# A minibinder against the sheet of a ketosteroid isomerase-related protein

A site built from β-strands poses an awkward chemical problem: greasy side chains lie among charged ones, and a partner must cover the first without stranding the second away from water. The target here, a ketosteroid isomerase-related protein from Haloferax larsenii, offered such a surface, and the starting point was a 67-residue minibinder.

Target sequence: MQQSDPNVTQQVTALRRRRILPIRTRTPAVHPDATYLARLYYTALDDHGYDTLQELLCPTFVHDREDMTLDGRDEFVSFMRDGRPQTETTHVIDQYIQSKHGDEIVVRGHLEDSSGDELFVFLDRFRAREGKLVELKTFTRTPN

Starting binder: MRSLEEIFYEIAEEWADEAAEEGDDVFAIEDEDDERLYLVRDEEGEVVLVPPEEAEEYRERGLIEER

Predicted structure:
């Protein structure tokens, strides 16, 4: 009998094509957690909603990548507006976990271009404080 | 070089250990068509993703075993 085989892991992997949709057009009355902010973050990038992106981030926001660091909200938003090689993208969440208090989220996902082709896979670790994103660490890999 | 899956589970294990030190199980949420999965540490010490009903069982066993 195969009750303890890896089929559960394969099913979890097969569920990784979820799209991010905003829950609301406005921030709710309670403090949003890191998961809510991360979902809006991806939507803002894909929709070129740079005003929304600026509202999500604290002024000292830091984006760490394996190969570079963007230090400060203004530097980060400027890079996302003007420095990306492609802006017609869809961020697809494949899996995520939340920290116990909801102030961190780790997302595994992949980025698609406008044709639906996979550009790369990513892992994003977000930290939130007082309803804003304060830090993001991003790891990327080429697709298989 | 570490794969993204390895990094993902290393962070999840870090959070599982922190939650266990605070007397709680770790949670992982995968929101797909109203289905969520949770990250828990099984009896063999492995960190695994389980559906909500199984996570509830782990949470209840953890609270009982702490007593």
């Amino acid at each position: 009998m195969q009750q303890s085989d890896p089929n559960v892991t394969q099913q979890v992997t097969a569920l990784r094509r979820r799209r991010i949709l905003p829950i609301r057009t406005r921030t709710p009355a309670v403090h949003p957690d890191a998961t809510y902010l991360a979902r809006l973050y991806y939507t803002a990038l894909d929709d070129h909603g740079y005003d929304t992106l600026q509202e999500l981030l604290c002024p000292t926001f830091v984006h760490d990548r394996e190969d570079m660091t963007l230090d400060g909200r203004d530097e980060f938003v400027s890079f996302m507006r003007d420095g990306r090689p492609q802006t017609e993208t869809t961020h697809v969440i494949d899996q995520y976990i939340q920290s116990k208090h909801g102030d961190e989220i780790v997302v595994r996902g992949h980025l698609e271009d406008s044709s639906g082709d996979e550009l790369f896979v990513f892992l994003d670790r977000f930290r939130a404080r007082e309803g804003k994103l304060v830090e993001l660490k991003t790891f990327t890999r080429t697709p298989n | 070089m570490r794969s993204l899956e390895e990094i993902f589970y290393e962070i999840a294990e870090e959070w599982a250990d922190e939650a266990a030190e605070e007397g709680d199980d770790v949670f992982a949420i995968e929101d797909e068509d109203d289905e969520r999965l949770y990250l828990v540490r099984d009896e063999e010490g492995e960190v695994v993703l389980v559906p909500p009903e199984e996570a509830e069982e782990y949470r209840e066993r953890g609270l009982i075993e702490e007593r």

All structures and changes in binding described here were computed, not measured.

In the starting model, the binder's first helix lay across the target's strands, presenting Leu4, Ile7, Phe8, Ile11 and Trp15. Binder Glu14 paired with target Arg125, and binder Glu22 and Asp24 with target Lys100. A script chose the mutations, making each design from the running best, initially this starting binder.

## The first helix and the binder's strands

Adding Y9E to the binder made little difference to predicted binding. Tyr9, on the first helix, had only grazed target Gln95, and in a shifted pose the glutamate only grazed target Leu15. Neither side chain seemed to contribute much, and the mutation was left behind.

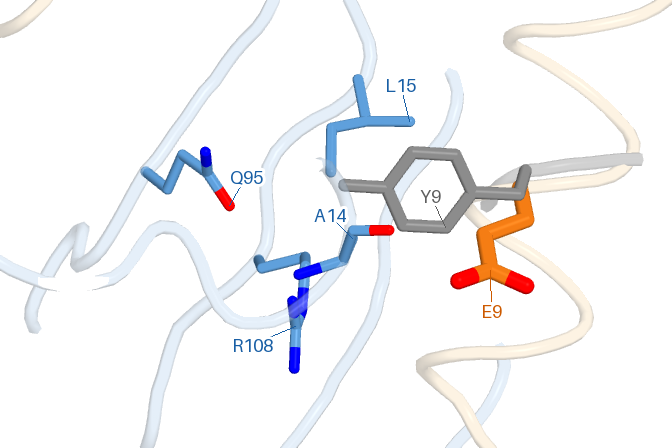
The Y9E site near target Leu15, Gln95 and Arg108, with the old side chain gray, the new one orange and target residues blue. Only one of the repeated predictions is pictured each time, with dashes for its possible hydrogen bonds; the text counts only contacts that most of the models share.

For L49I, the computed call was no real difference, so it was not kept. Leu49, on the binder's third strand, had brushed target Val12 and Gln95, whereas isoleucine found no steady partner. The pose moved and binder Phe8 came off target Gln95, apparently at little cost.

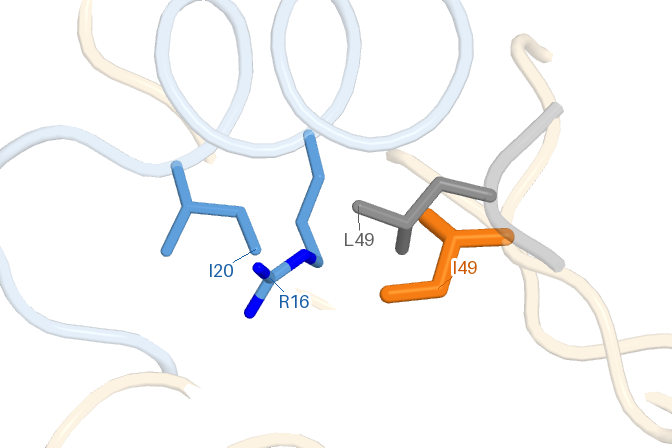
L49I with target Arg16 and Ile20, the old binder laid onto the new pose.

As for L4G with Y9W, the binder was predicted to bind far worse, and the pair was discarded. Leu4 had rested against target Val121, Phe122, Leu123, Phe139 and Arg141, while Tyr9 was peripheral. The variant could not be placed confidently. Glycine removes a hydrophobic side chain and destabilizes helices, making it the likelier culprit, although Y9W was not tested separately.

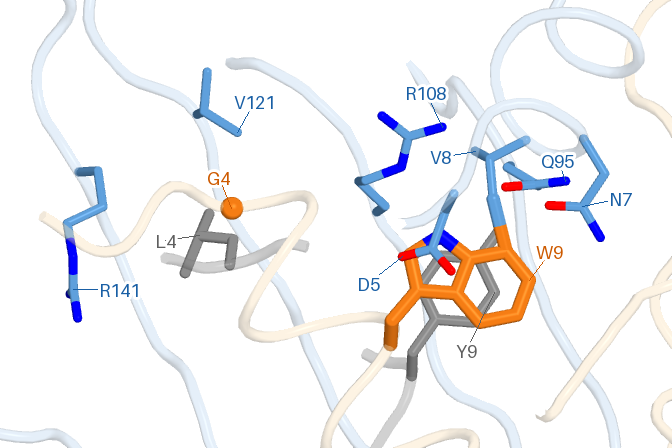
L4G and Y9W, with target residues including Gln95, Arg108, Val121 and Arg141.

In the modelled complex, the A28V and L49I variant bound about as favorably as the running best, which stayed in place. Ala28, on the first strand, had skimmed target Gln98, and valine made no lasting contact. Ile49 just reached target Leu15. The pose shifted and binder Phe8 again left target Gln95, but mostly marginal contacts had changed.

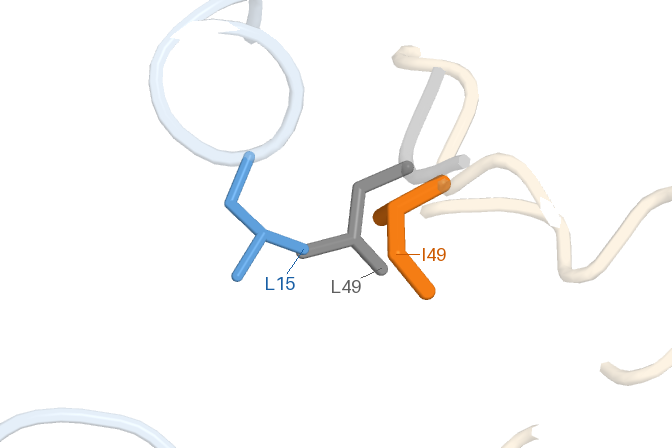
L49I beside target Leu15, the old binder superposed on the new pose.

L4Y was expected to weaken binding severely and was rejected. With tyrosine replacing the leucine that had covered the target's patch around Leu123 and Phe139, no reliable pose emerged. I inferred that this spot suited a medium-sized aliphatic group, with tyrosine perhaps too bulky or polar, just as glycine may have been too small.

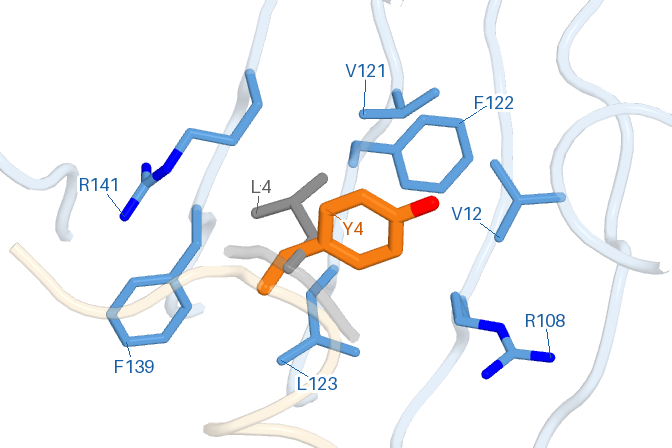
L4Y among target Val121, Phe122, Leu123, Phe139 and Arg141.

All told, R2Q with I29L left computed binding about where it was, and neither was retained. Position 2, in the binder's opening loop, hydrogen-bonded to target Arg141 through its backbone, which glutamine did too. On the first strand, Ile29 had leaned on target Gln98, while leucine scarcely reached it in the shifted pose.

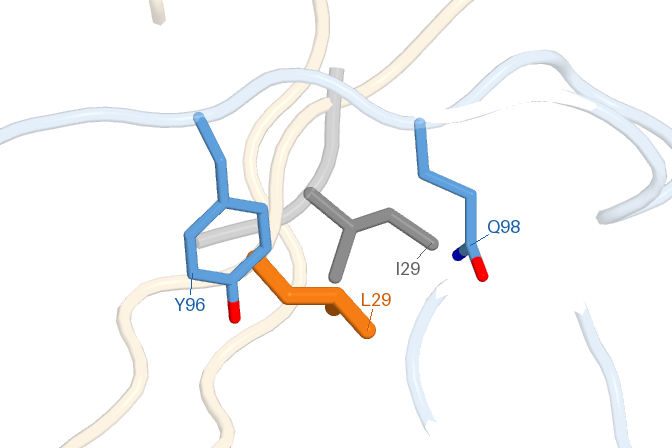
I29L near target Tyr96 and Gln98, with the old binder overlaid on the new pose.

## The acidic loops and the strand edge

Introducing D24E left predicted binding essentially unchanged, so aspartate stayed. Asp24, in the loop after the first helix, had both packed against target Lys100 and formed a salt bridge with it. Glutamate kept the bridge without the packing, as the pose moved and binder Phe8 left target Gln95. The charge seemed to matter more than its exact reach.

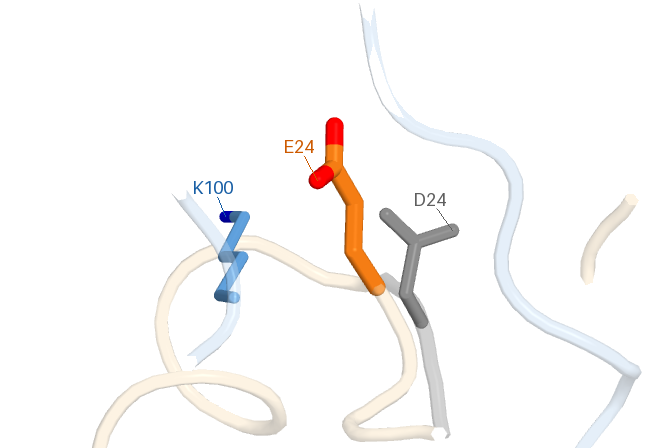
D24E and target Lys100, the old binder laid onto the new pose.

For D31E, the prediction was better binding, and this design became the running best. Asp31, just beyond the first strand, had made a backbone hydrogen bond to target Tyr96. In a new pose, Glu31 formed a salt bridge with target Arg39, packed against target Ile93 and Asp94, and bonded backbone to backbone with that aspartate. Binder Glu30 also gained a hydrogen bond to target Gln95. The extra methylene plausibly brought the carboxylate within reach of the arginine, helping the strand settle along the target's sheet.

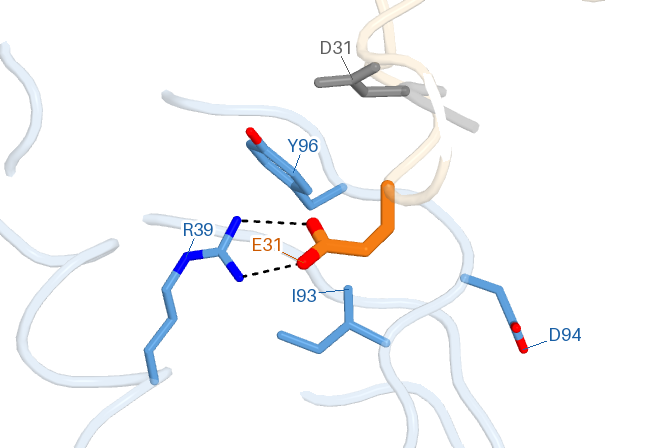
D31E with target Arg39, Ile93, Asp94 and Tyr96, the old binder superposed on the new pose.

As for L49F, the binder ended up binding better in the prediction, and the mutation was carried forward alongside D31E. Leucine had grazed target Gln95, and phenylalanine grazed target Ile97 instead, while the pose shifted and binder Ala28 lost its packing on that isoleucine. A larger ring might fill space that neither leucine nor the earlier isoleucine could, but such faint contacts did not really explain the gain.

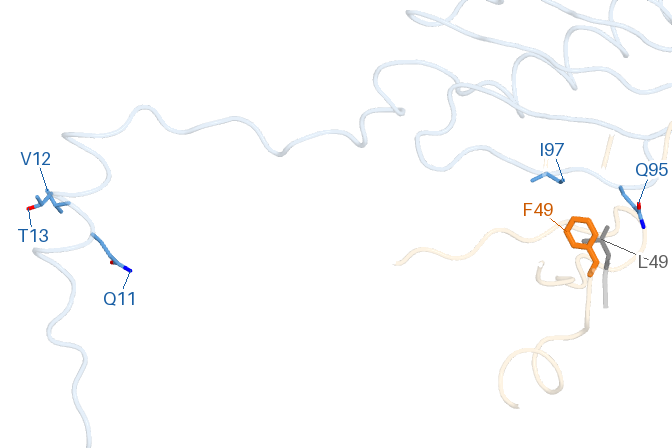
L49F with target residues including Val12, Gln95 and Ile97.

## The middle of the sheet and the Lys100 loop

In the modelled complex, the F8W and A28L variant bound far less favorably than the running best and was dropped. Phe8 had covered target Ile97, Val106, Arg108 and Leu123, and tryptophan added target Gln95 and Tyr96. Ala28 had been in slight contact with target Tyr96 and Ile97, whereas leucine pressed on target Gln95. Binder Ile29 also gained packing on target Gln98. These richer contacts offered no explanation for the loss, and either mutation could have been responsible.

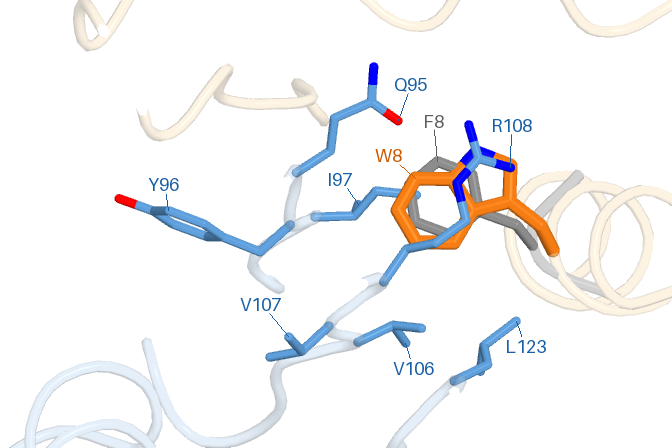
F8W surrounded by target residues including Gln95, Tyr96, Ile97, Val106, Arg108 and Leu123.

D24L was expected to weaken binding sharply and was not kept. Leucine packed against target Lys100 and His101 but could not replace the aspartate's salt bridge. The pose shifted, and binder Glu31 lost both its backbone bond and its packing with target Asp94. Since glutamate had been tolerated at position 24, the missing charge was the natural suspect.

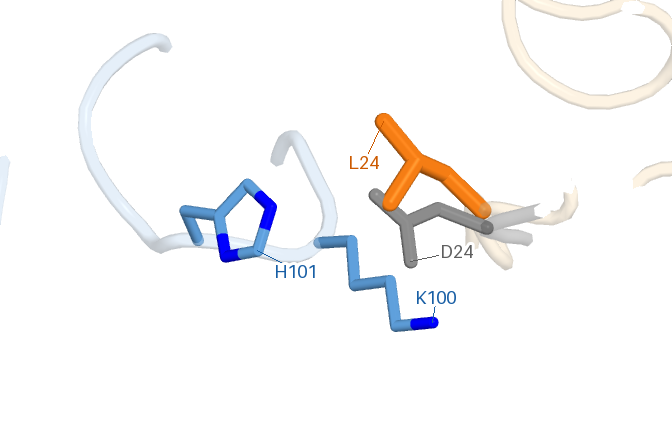
D24L against target Lys100 and His101, with the old binder overlaid on the new pose.

All told, the E14R variant was predicted to bind far more weakly, and glutamate stayed. A salt bridge from the first helix to target Arg125 became a close approach of like charges. In the altered pose, binder Ile29 lost its backbone bond and packing with target Tyr96, and binder Glu22 stopped packing on target Lys100. New packing by binder Phe8 and Glu32 evidently did not offset the likely repulsion.

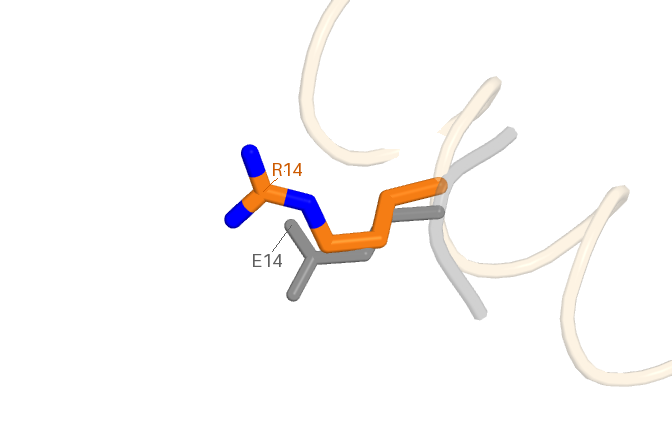
E14R, with the old binder laid onto the new pose and no target residue near enough to draw.

Adding E22L made predicted binding weaker, so it too was set aside. Glu22, at the end of the first helix, had lain against target Lys100 and paired with its charge. Leucine held no steady contact, suggesting that a hydrophobic group had little to gain beside this flexible, charged side chain.

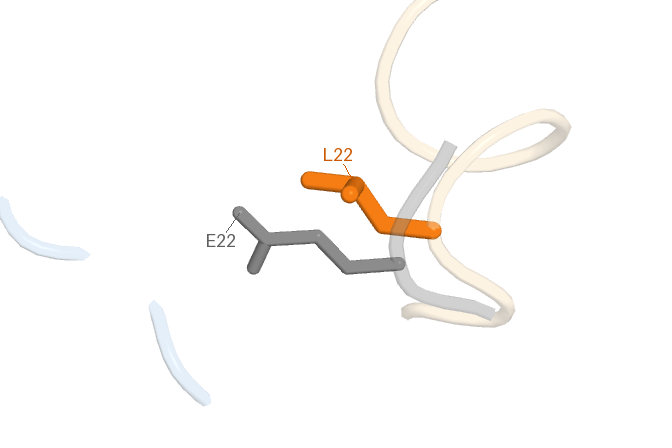
E22L, with the old binder superposed on the new pose and no target residue close enough to show.

For A28L with E30Q, the computed call was far worse, and both were rejected. Leu28 packed on target Gln95 and Ile97, where alanine had hardly engaged. Glu30 had packed against and hydrogen-bonded to target Gln95, but in the shifted pose glutamine merely brushed it and target Asp94. Both designs containing Leu28 had fared badly, hinting that it crowded the strand edge, although neither isolated it.

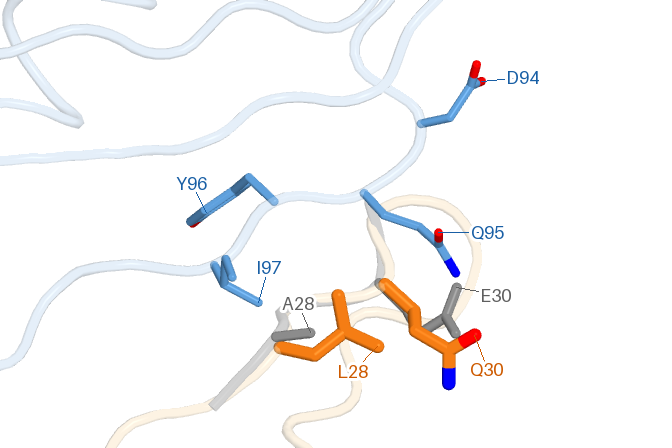
A28L and E30Q along target Asp94, Gln95, Tyr96 and Ile97, the old binder laid onto the new pose.

As for W15M, modelled binding ended up far worse, and tryptophan was retained. Its indole had spanned target Ile97, Gln98, Ser99, Glu104, Ile105 and Val106, of which methionine reached only Ile97, Gln98 and Glu104. The pose moved, bringing binder Glu18 near the like-charged target Glu104. Binder Glu22 and Asp24 lost their salt bridges to target Lys100, though Asp24 found target His101. The broad ring probably both covered the sheet and held this end of the helix in position.

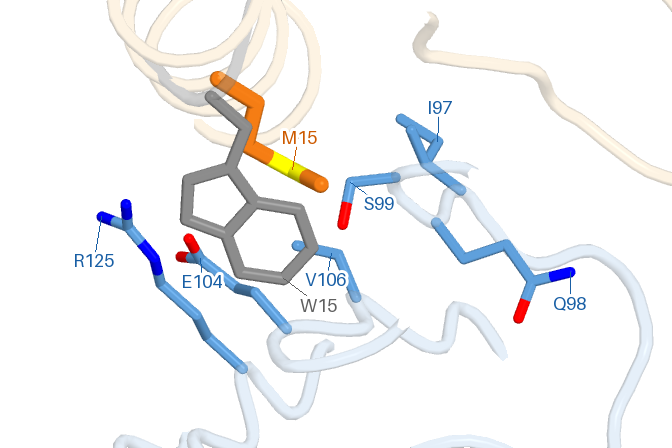
W15M with target residues including Ile97, Gln98, Ser99, Glu104 and Val106, the old binder overlaid on the new pose.

In the modelled complex, the E5D and F8W variant bound more favorably than the running best and replaced it. Glu5, early in the first helix, had hardly reached target Arg108, whereas the shorter aspartate formed a salt bridge with it. Trp8 again kept the phenylalanine's contacts and extended them to target Gln95 and Tyr96. Neither mutation was tried alone, so the credit could not be divided. Tryptophan could clearly be accommodated, however, which cast further suspicion on its earlier partner, A28L.

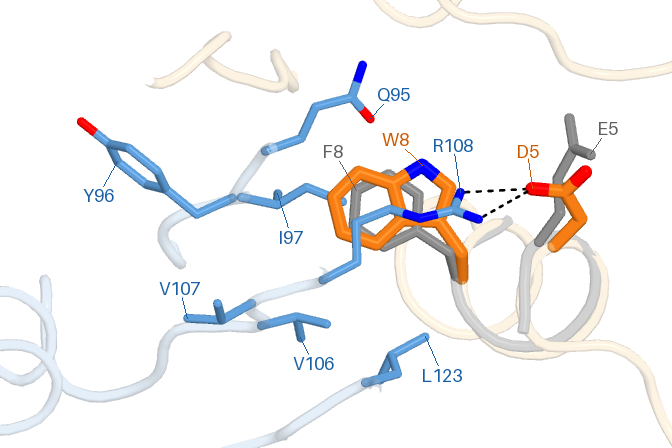
E5D and F8W, with target residues including Gln95, Tyr96, Val106, Arg108 and Leu123.

## Along the target's Asp94 to Gln98 strand

E32A was expected to weaken binding greatly and was not adopted. Loop residue Glu32 had no steady target partner, and alanine only skimmed target Asp94 and Gln95, so direct contacts did not explain the loss. The strand pairing, however, slipped: binder Ile29 exchanged its backbone bond with target Tyr96 for one with Gln98, and binder Phe27 bonded to the backbone of target Lys100. Glu32 may have indirectly favored the previous register.

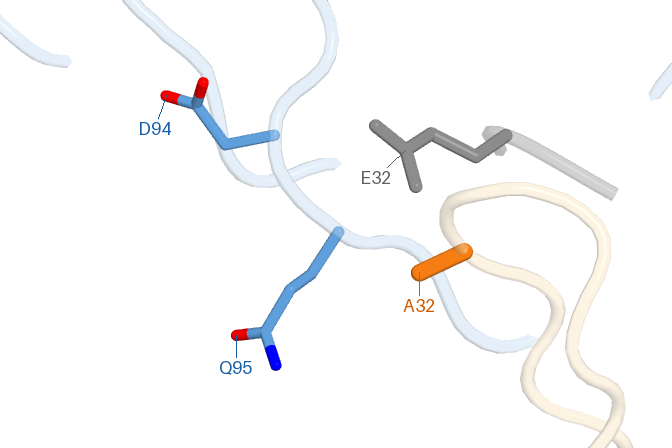
E32A near target Asp94 and Gln95, the old binder laid onto the new pose.

All told, W15M with E30Q was computed to bind far more weakly, leaving the running best unchanged. Gln30 preserved the glutamate's hydrogen bond and packing with target Gln95. Met15 again covered less than tryptophan, and the shifted pose again put binder Glu18 near target Glu104. Given its earlier result alone, W15M was probably enough to account for the loss.

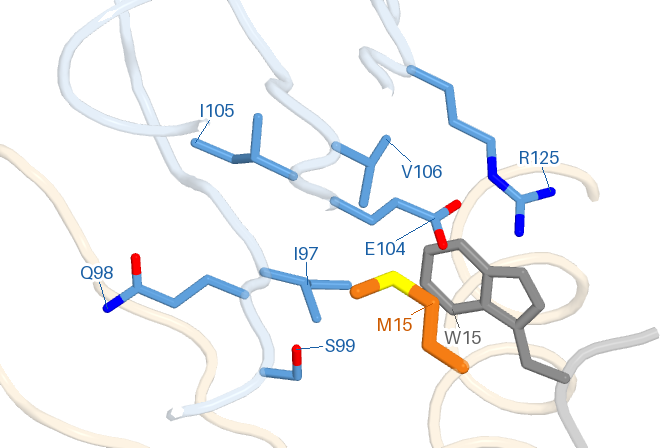
W15M with target residues including Ile97, Gln98, Ser99, Glu104, Ile105 and Val106.

Adding E30Q and A55L made predicted binding much weaker, and neither was kept. Position 55, on the second helix, had no steady target contact before or after. Gln30 lost the hold on target Gln95 and only grazed target Tyr96 and Ile97, while binder Ile29 lost its backbone bond and packing with that tyrosine. Every design containing E30Q had done badly, but always with another mutation present, so its role remained uncertain.

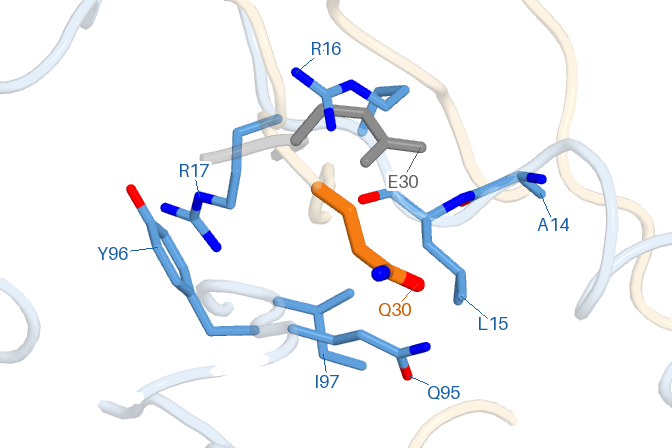
E30Q with target residues including Gln95, Tyr96 and Ile97, the old binder superposed on the new pose.

## What this target wants from a binder

The best design carried E5D, F8W, D31E and L49F. It was predicted to bind far better than the starting binder, with a confidently modelled interface in which binder Phe49 now packed against target Ile97.

Final binder: MRSLDEIWYEIAEEWADEAAEEGDDVFAIEEEDDERLYLVRDEEGEVVFVPPEEAEEYRERGLIEER

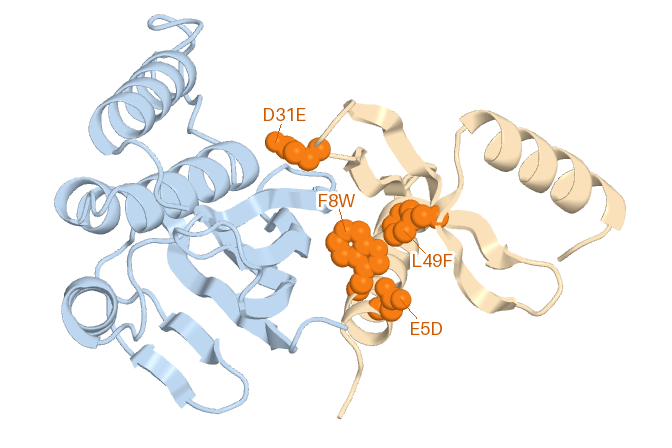
The whole final complex, with the target pale blue, the binder pale orange and the side chains that differ from the start as orange spheres.

The predictions favored a hydrophobic helix face across the target's sheet: leucine at binder position 4 against target Leu123 and Phe139, an aromatic ring at 8, and tryptophan at 15 over target Ile97 and Val106. Binder Ile7 and Ile11 completed that face but were never varied, and phenylalanine was the preferred residue at 49.

Around it, they favored binder acids facing the target's positive charges: position 14 toward Arg125, 22 and 24 toward Lys100, glutamate at 31 toward Arg39 and, less certainly, aspartate at 5 toward Arg108. The best model also paired the backbones of binder Ile29 and Glu31 with target Tyr96 and Asp94, with binder Glu30 holding target Gln95.

The predictions argued against tyrosine at 4, methionine at 15, a positive charge at 14, leucine at 22 or 24, and alanine at 32 despite that position's lack of steady contacts. Glycine at 4, leucine at 28 and glutamine at 30 were also suspect, though each was seen only in combination.